# An antibody Fv against a ginger EARLY FLOWERING 4 domain protein

The starting design is an antibody Fv set against the helices of an EARLY FLOWERING 4 domain-containing protein from Zingiber officinale. All structures and binding effects here are computed, not measured.

Target sequence: MEGGSGSAGQLDGKVMQTFQKSFVQVQSILDHNRVLINEINQNHESKVPDNLSRNVGLIRELNDNIRRVVDLYADLSVSFSKSMEADSGHKRSRQQG

Starting design: VH: QVQLVQSGAEVKKPGASVKVSCKASGYTFTSHDIHWVRQAPGQGLEWIGKIYPDDDDTHFNQKFEDRATLTVDRSTSTVYMELSSLRSEDTAVYYCAKSDSGLLDYWGQGTTVTVSS VL: DIQMTQSPSSLSASVGDRVTITCRTSGNVYVLLAWYQQKPGKAPKLLIYNADFLEDAVPSRFSGSGSGTDYTLTISSLQPEDFATYYCQHYLRTPYTFGGGTKVEIK

Predicted starting complex, target first:
């Protein structure tokens, strides 16, 4: 457990790093979905029945990734709200549970 | 505190089935996939499949597709993995793990399943 | 399915040594690659994600690198607690296959 002697700028920096990591994860998931979409398109253009059948699984995984993004944004929204609660005064801290 | 607690060790005969539970706590259960991974004695990790608890969407390693079933009890935040038609080569430690964006960041303690005559 | 080839399968090193483990994939995994550490009798632990990002609370002596089909885990100065088996895993699409593992032994 780290002592709380850091400046308000250091606390903001840690919060911003957490947001930056989450945005990098979101970007990675969206790039992941671009790869899946390209594979789906290639399978569709091939007109081979087995390739078209593979697209069902790929579309389900693409949808799972979209859910992951939505959940990540929900987690960020919660983290942001907590950060805003903690910022009521730079010189004084409020007791937080 | 994120925790995944699995059911206890199982001893089964060939041809039987086993059902392993994985109870999750400390996070929003319906927001993250649960994956299953096994490890035979002295061997590496083998991915079995995953389930999204919100709508029961499942994906499996083709090797297990005909024998493995993943289910969810949302009221108890518990995932179940059932493996049927057991063989001696199914002897392994079975892990459940919580996913964060495809990453297995929290793991259960493992459940040893022994399949012997 | 994407196959994962780890090398070496085992190695012996002394405390303070630099250790390098490689993971080659059978197709581009677009940096969707994680590294796990597993100690005997324990579940695996996530170390590195997206090829080069450190998981929280992981010591900075661990680092990852790579792109395309070639990925590397490096331990810059091996510590006694780093005796373990290390696995790479891709998560591009199912099945999310693991590498065969690299056992790191202390001399």
């Amino acid at each position: 457990m780290e002592g709380g002697s850091g400046s308000a700028g250091q606390l903001d920096g840690k919060v911003m790093q957490t947001f930056q990591k989450s945005f990098v994860q979101v970007q990675s998931i969206l790039d992941h979905n671009r790869v899946l979409i390209n594979e789906i398109n290639q399978n569709h253009e091939s007109k081979v029945p087995d390739n078209l059948s593979r697209n069902v699984g790929l579309i389900r995984e693409l949808n799972d990734n979209i859910r992951r993004v939505v959940d990540l944004y929900a987690d960020l929204s919660v983290s942001f709200s907590k950060s805003m609660e903690a910022d009521s005064g730079h010189k004084r801290s409020r007791q937080q549970g | 505190q994120v925790q995944l607690v699995q059911s206890g060790a199982e001893v089964k005969k060939p041809g039987a089935s086993v059902k392993v539970s994985c109870k999750a706590s400390g996070y929003t259960f319906t927001s993250h996939d649960i994956h299953w991974v096994r490890q035979a004695p002295g061997q590496g990790l083998e991915w079995i499949g995953k389930i999204y608890p919100d709508d029961d969407d499942t994906h499996f390693n083709q090797k297990f597709e005909d024998r493995a079933t993943l289910t969810v009890d949302r009221s108890t935040s518990t995932v179940y993995m059932e493996l049927s038609s057991l063989r001696s080569e199914d002897t392994a430690v079975y892990y459940c793990a919580k996913s964060d964006s495809g990453l297995l960041d929290y793991w259960g303690q493992g459940t040893t399943v022994t399949v012997s005559s | 399915d994407i196959q994962m080839t780890q090398s070496p399968s085992s190695l012996s090193a002394s405390v303070g040594d630099r250790v390098t483990i490689t993971c080659r994939t059978s197709g581009n995994v677009y940096v969707l690659l994680a590294w796990y550490q597993q100690k005997p009798g324990k579940a695996p632990k996530l170390l590195i994600y997206n090829a080069d990002f450190l998981e929280d609370a992981v010591p900075s002596r661990f680092s990852g690198s790579g792109s395309g089909t070639d990925y590397t885990l490096t331990i810059s100065s091996l510590q006694p607690e780093d005796f373990a088996t290390y696995y790479c895993q891709h998560y591009l699409r199912t099945p999310y296959t693991f590498g065969g593992g690299t056992k790191v032994e202390i001399k």

Numbering runs sequentially along each chain. Binder residues are marked HC (heavy chain) or LC (light chain), and unmarked residues are the target's. The heavy chain forms salt bridges with Arg60, Asp64, Arg67 and Arg68. The light chain rests on Val24, His32 and Val35 and pairs charges with Lys21 and Glu39. Each variant is built on, and compared with, the current lead.

1. HC Gly102 grazes Arg68, while LC Arg93 packs on Leu58 and forms a salt bridge with Glu39. Does HC G102N + LC R93S improve predicted binding, or is it a liability? It improves it, and both substitutions carry forward. HC Asn102 packs on Arg68, and LC Ser93 brushes His32 and Glu61. The pose shifts: HC Asp33 gains a salt bridge with Arg67, and LC Tyr30 leaves Val35. The new seating may explain the gain, but neither substitution can be credited alone.

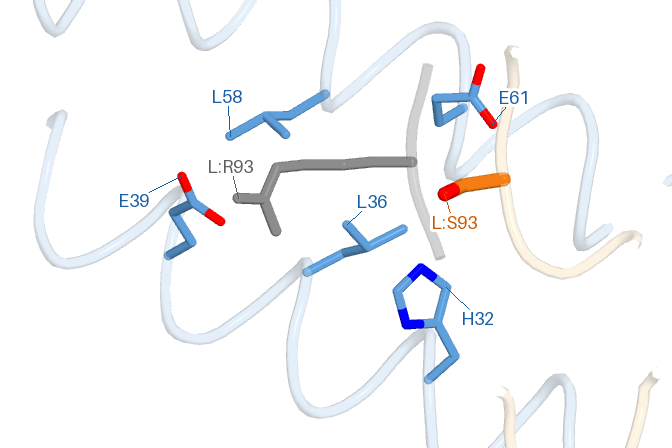
LC R93S beside His32, Leu36, Glu39, Leu58 and Glu61, with the old side chain gray, the new one orange and target residues blue. Dashes in these pictures mark polar contacts in a single prediction; some don't hold up in repeat predictions, and the text doesn't count them.

2. HC Ser101 lightly touches Gln25, Arg68 and Leu72, and LC Thr94 packs on and hydrogen-bonds to Glu61. Say we engineer in HC S101T + LC T94R: gain, loss, or no real change? A predicted loss. The variant has no reliable pose. Arginine could pair with Glu61, but its length may be hard to accommodate.

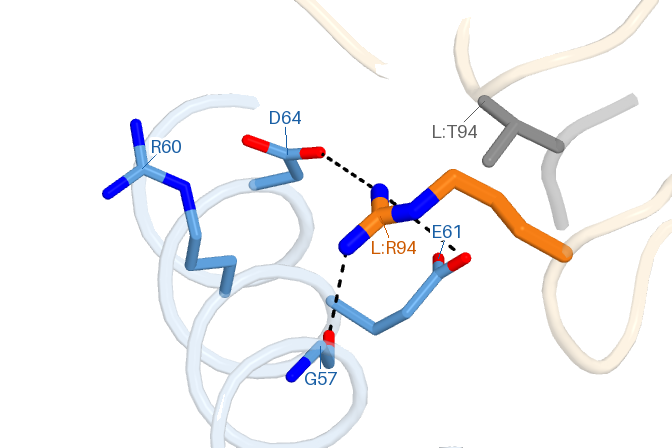
LC T94R with Gly57, Arg60, Glu61 and Asp64.

3. LC Leu32 packs on Gln25 and Ser28, and the framework residue LC Tyr49 on Lys21. What is your best estimate: does LC L32N + LC Y49E strengthen, weaken or preserve binding? It weakens it, by this prediction. No dependable placement emerges. Both substitutions trade packing surface for polarity, which a possible charge pair with Lys21 apparently cannot repay.

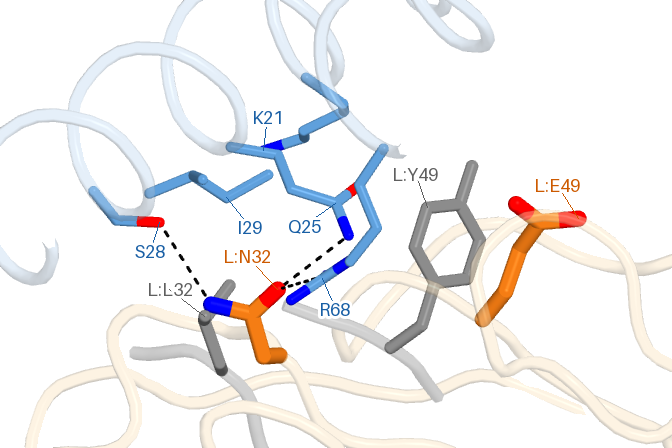
LC L32N + LC Y49E with Lys21, Gln25, Ser28, Ile29 and Arg68.

4. HC Asp33 pairs with Arg67 but lies near the like-charged Asp64. LC Asn50 hydrogen-bonds to the Lys21 backbone and packs on Val24 and Gln25. Consider HC D33Y + LC N50H. Does it raise, lower or preserve predicted binding? It lowers it sharply. The pose is uncertain, but either new ring could crowd a site suited to a small polar group.

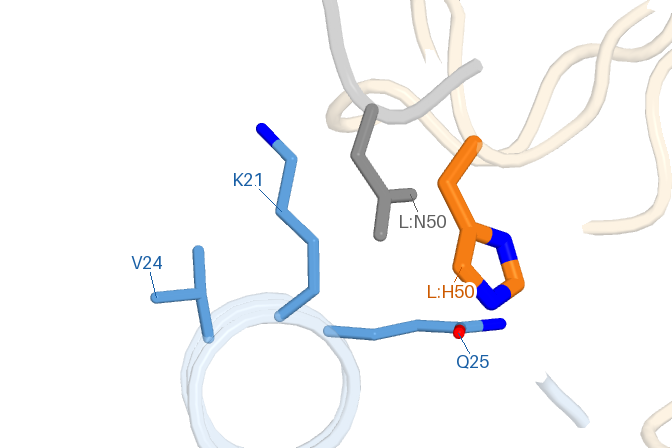
LC N50H with Lys21, Val24 and Gln25.

5. HC Asp57 forms a salt bridge with Arg60, also near Asp64, while LC Leu54 makes no steady contact. Does HC D57S + LC L54F improve binding, or is it a liability? It is a large predicted liability, with no trustworthy pose. Losing the charge opposite Arg60 is a plausible cause, though the phenylalanine might also disturb its own loop.

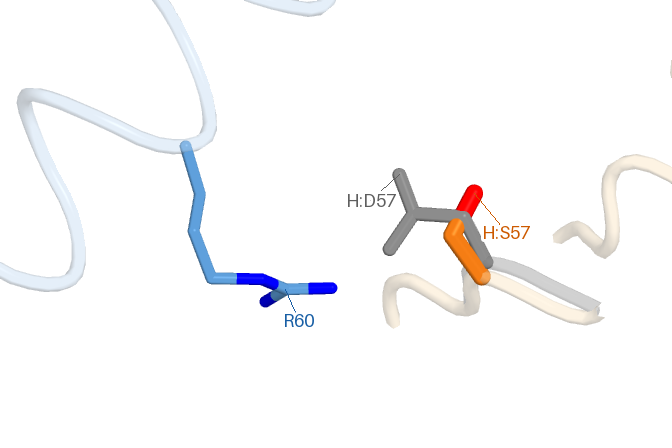
HC D57S near Arg60, with the variant laid onto the earlier design's pose.

6. LC Tyr91 meets Arg68 through a backbone hydrogen bond. Say we introduce LC Y91F: gain, loss, or no real change? A predicted gain, and this becomes the current lead. LC Phe91 keeps that bond and packs on Gln25, which also gains a hydrogen bond from HC Ser101. Dropping the hydroxyl probably lets the ring settle closer.

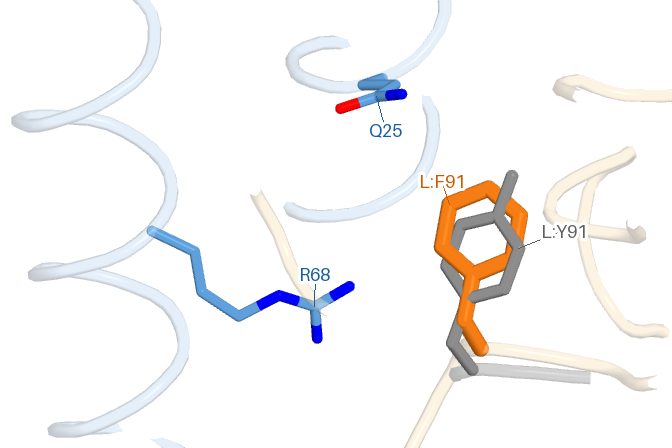
LC Y91F with Gln25 and Arg68.

7. HC Asp105 has no lasting contact with the target. Would you estimate that HC D105L strengthens, weakens or preserves binding? It roughly preserves it, by this prediction, and is not kept. The leucine makes no steady contact either. Nearby changes may cancel out: HC Asn102 gains hydrogen bonds to Gln25 and Arg68, while HC Asp100 loses its salt bridge with Lys21.

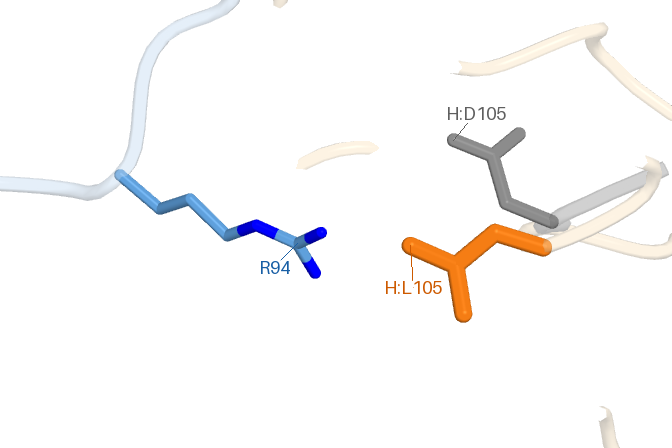
HC D105L with the target's Arg94.

8. HC Tyr52 packs on Arg67, and HC Thr58 makes a backbone hydrogen bond with Arg60. Consider HC Y52W + HC T58Q. Does predicted binding rise, fall or hold? It falls steeply. Yet HC Trp52 hydrogen-bonds to Asp64 and packs on Arg67 and Asp71, and HC Gln58 keeps the backbone bond. These contacts do not explain the drop.

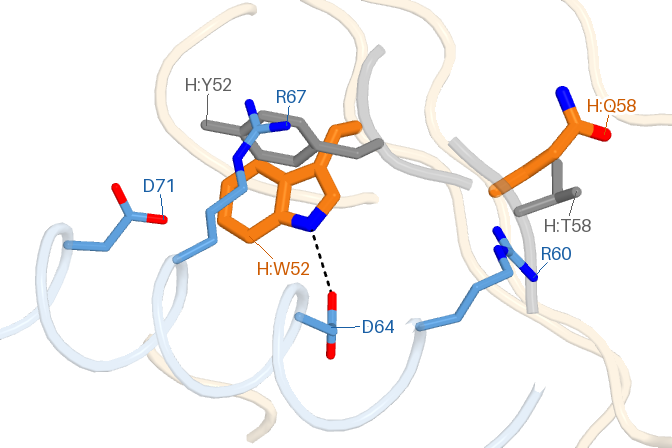
HC Y52W + HC T58Q with Arg60, Asp64, Arg67 and Asp71.

9. HC Tyr52 still lies against Arg67. Does HC Y52F alone improve binding, or is it a liability? It is a predicted liability. The phenylalanine only skims Arg67, suggesting that the hydroxyl helps hold the ring in these charged surroundings. The same chemical change thus has opposite effects here and at LC position 91.

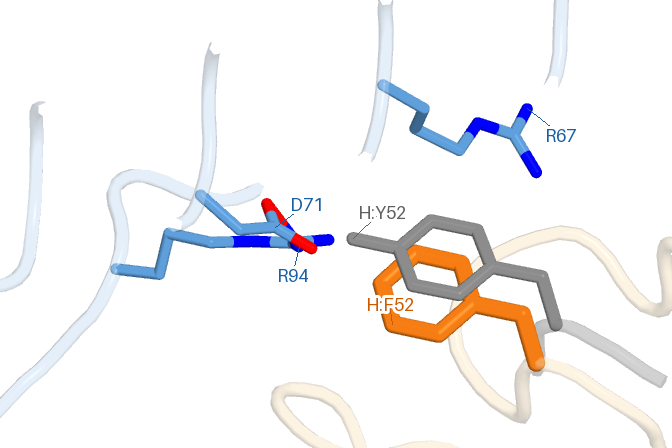
HC Y52F with the target's Arg67, Asp71 and Arg94.

10. LC Leu92 packs on His32 and has a backbone hydrogen bond with Arg68. Say we make LC L92M: gain, loss, or no real change? A large predicted loss. Methionine keeps both contacts, but HC His59 loses Arg60, HC Ser101 its bond to Gln25, and LC Ser93 its packing on Glu61. Branched leucine may brace the interface better than a flexible chain.

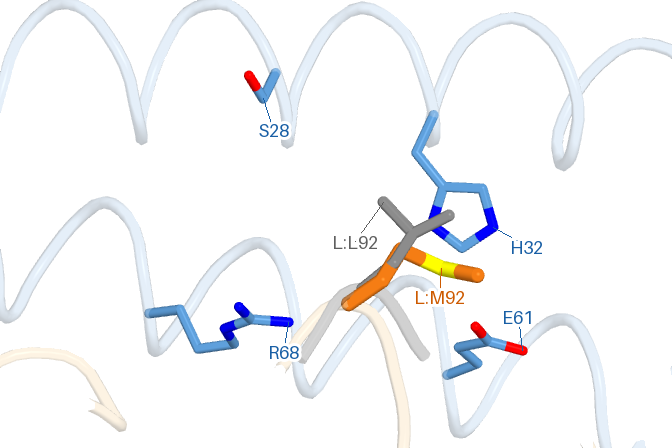
LC L92M with Ser28, His32, Glu61 and Arg68.

11. LC Asn50 hydrogen-bonds to Gln25 and the Lys21 backbone, and LC Thr94 to Glu61. By your estimate, does LC N50I + LC T94H strengthen, weaken or preserve binding? It greatly weakens predicted binding. No convincing pose is found. Isoleucine cannot make side-chain hydrogen bonds and histidine is bulkier than threonine, so either could be responsible.

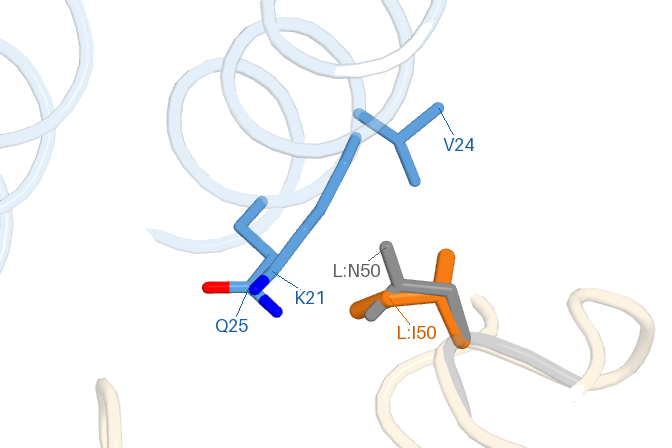
LC N50I near Lys21, Val24 and Gln25, with the variant laid onto the earlier design's pose.

12. HC Tyr52 rests on Arg67, and LC Tyr49 on Lys21. Consider HC Y52Q + LC Y49W. Does it raise, lower or preserve predicted binding? It lowers it. HC Gln52 packs on and hydrogen-bonds to Arg67, and LC Trp49 adds Gln17 to its reach. However, HC Lys50 loses its salt bridge with Asp64, which may outweigh those additions.

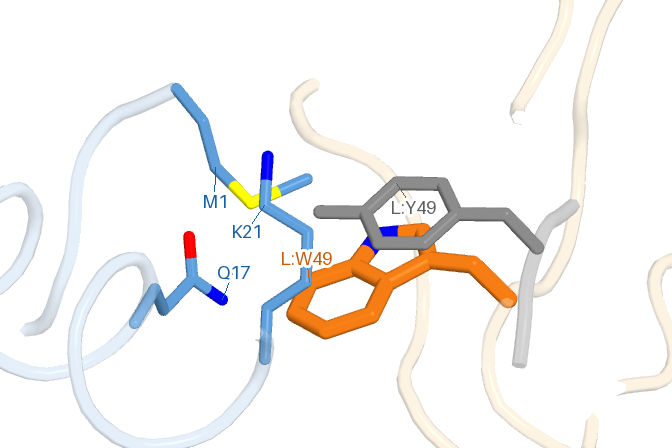
LC Y49W with Met1, Gln17 and Lys21.

13. LC Tyr96 has only glancing contact with Glu61, Asp64 and Arg68. Does LC Y96E improve predicted binding, or is it a liability? It improves it, and the variant becomes the current lead. The glutamate makes no steady contact, but HC Tyr52 now packs on and hydrogen-bonds to Asp64, and HC Asp54 pairs with Arg67. The benefit looks indirect, perhaps because removing the ring lets the heavy chain settle.

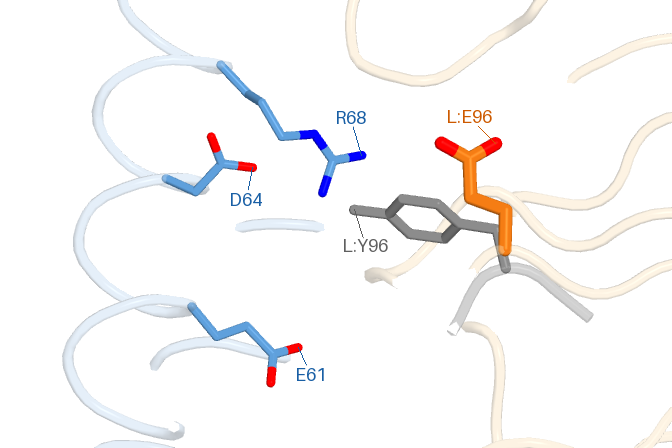
LC Y96E with Glu61, Asp64 and Arg68.

14. HC Asp55 forms a salt bridge with Arg67. Say we swap in HC D55E: gain, loss, or no real change? No real change is predicted, so the aspartate stays. The longer glutamate only grazes Arg67. Neighboring HC Asp54 may cover for the lost bridge.

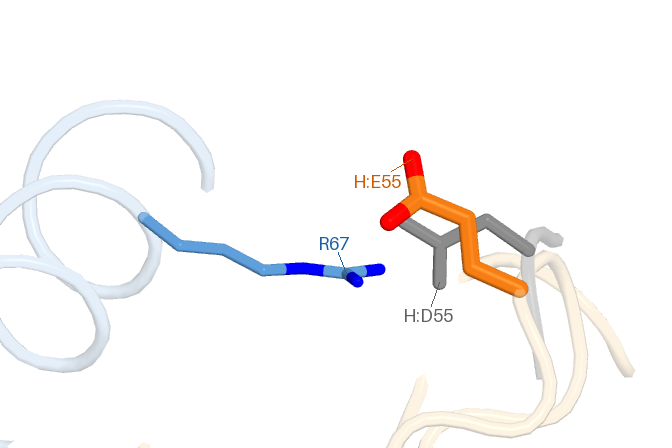
HC D55E with Arg67.

15. LC Phe53 packs on Gln20 and Val24, and LC Leu92 on His32. What is your estimate for LC F53R + LC L92D: stronger, weaker or preserved binding? Much weaker, by this prediction. The variant cannot be placed with confidence. Both substitutions put charge where nonpolar side chains rested on the helix, probably at a cost in packing.

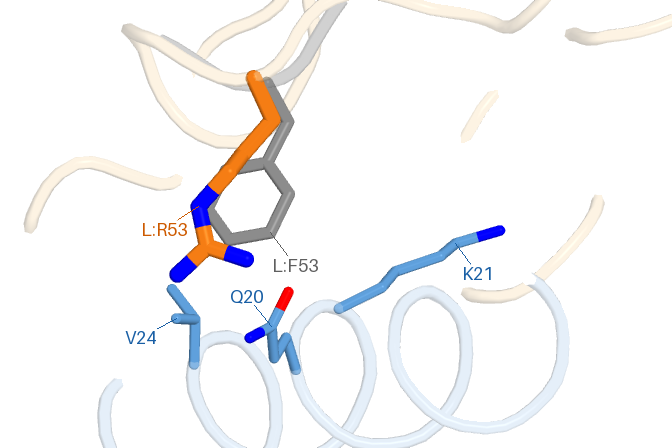
LC F53R near Gln20, Lys21 and Val24, with the variant laid onto the earlier design's pose.

The best design is variant 13, carrying HC G102N + LC Y91F + LC R93S + LC Y96E. It has a confidently modelled interface and is predicted to bind far better than the start.

Final design: VH: QVQLVQSGAEVKKPGASVKVSCKASGYTFTSHDIHWVRQAPGQGLEWIGKIYPDDDDTHFNQKFEDRATLTVDRSTSTVYMELSSLRSEDTAVYYCAKSDSNLLDYWGQGTTVTVSS VL: DIQMTQSPSSLSASVGDRVTITCRTSGNVYVLLAWYQQKPGKAPKLLIYNADFLEDAVPSRFSGSGSGTDYTLTISSLQPEDFATYYCQHFLSTPETFGGGTKVEIK

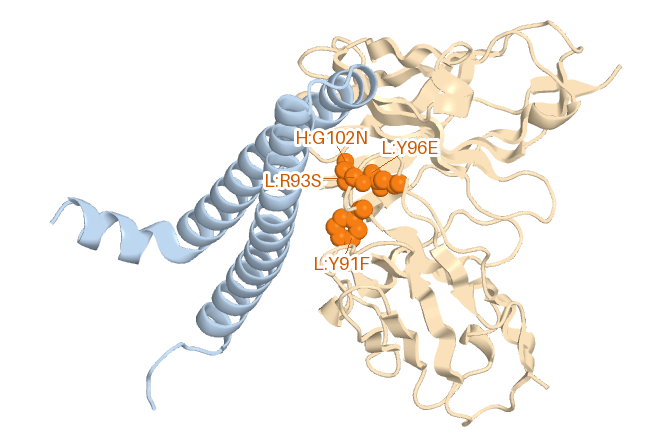
The whole final complex, with the target pale blue, the binder pale orange and side chains that differ from the start as orange spheres.

Against the target's charged patch, the predictions favor complementary charges: HC Asp57 for Arg60, HC Lys50 for Asp64, and HC Asp54 and Asp55 for Arg67, where glutamate is tolerated at position 55. HC Tyr52 is best left as tyrosine. Small polar HC Ser101 and Asn102 meet Arg68, as do the backbones of LC Phe91 and Leu92.

From Gln20 to His32, the predictions favor aromatic or branched nonpolar packing from LC Tyr30, Leu32, Tyr49, Phe53, Phe91 and Leu92, with LC Asn50 supplying hydrogen bonds. HC Asp100 and LC Asp56 pair with Lys21 and Lys14. At LC position 96, glutamate is preferred to tyrosine.

The predictions most clearly discourage phenylalanine at HC position 52 and methionine at LC position 92. More tentatively, since the evidence comes from paired substitutions, they argue against making the packing residues polar or charged, removing the HC Asp57 charge, and replacing LC Asn50 or Thr94.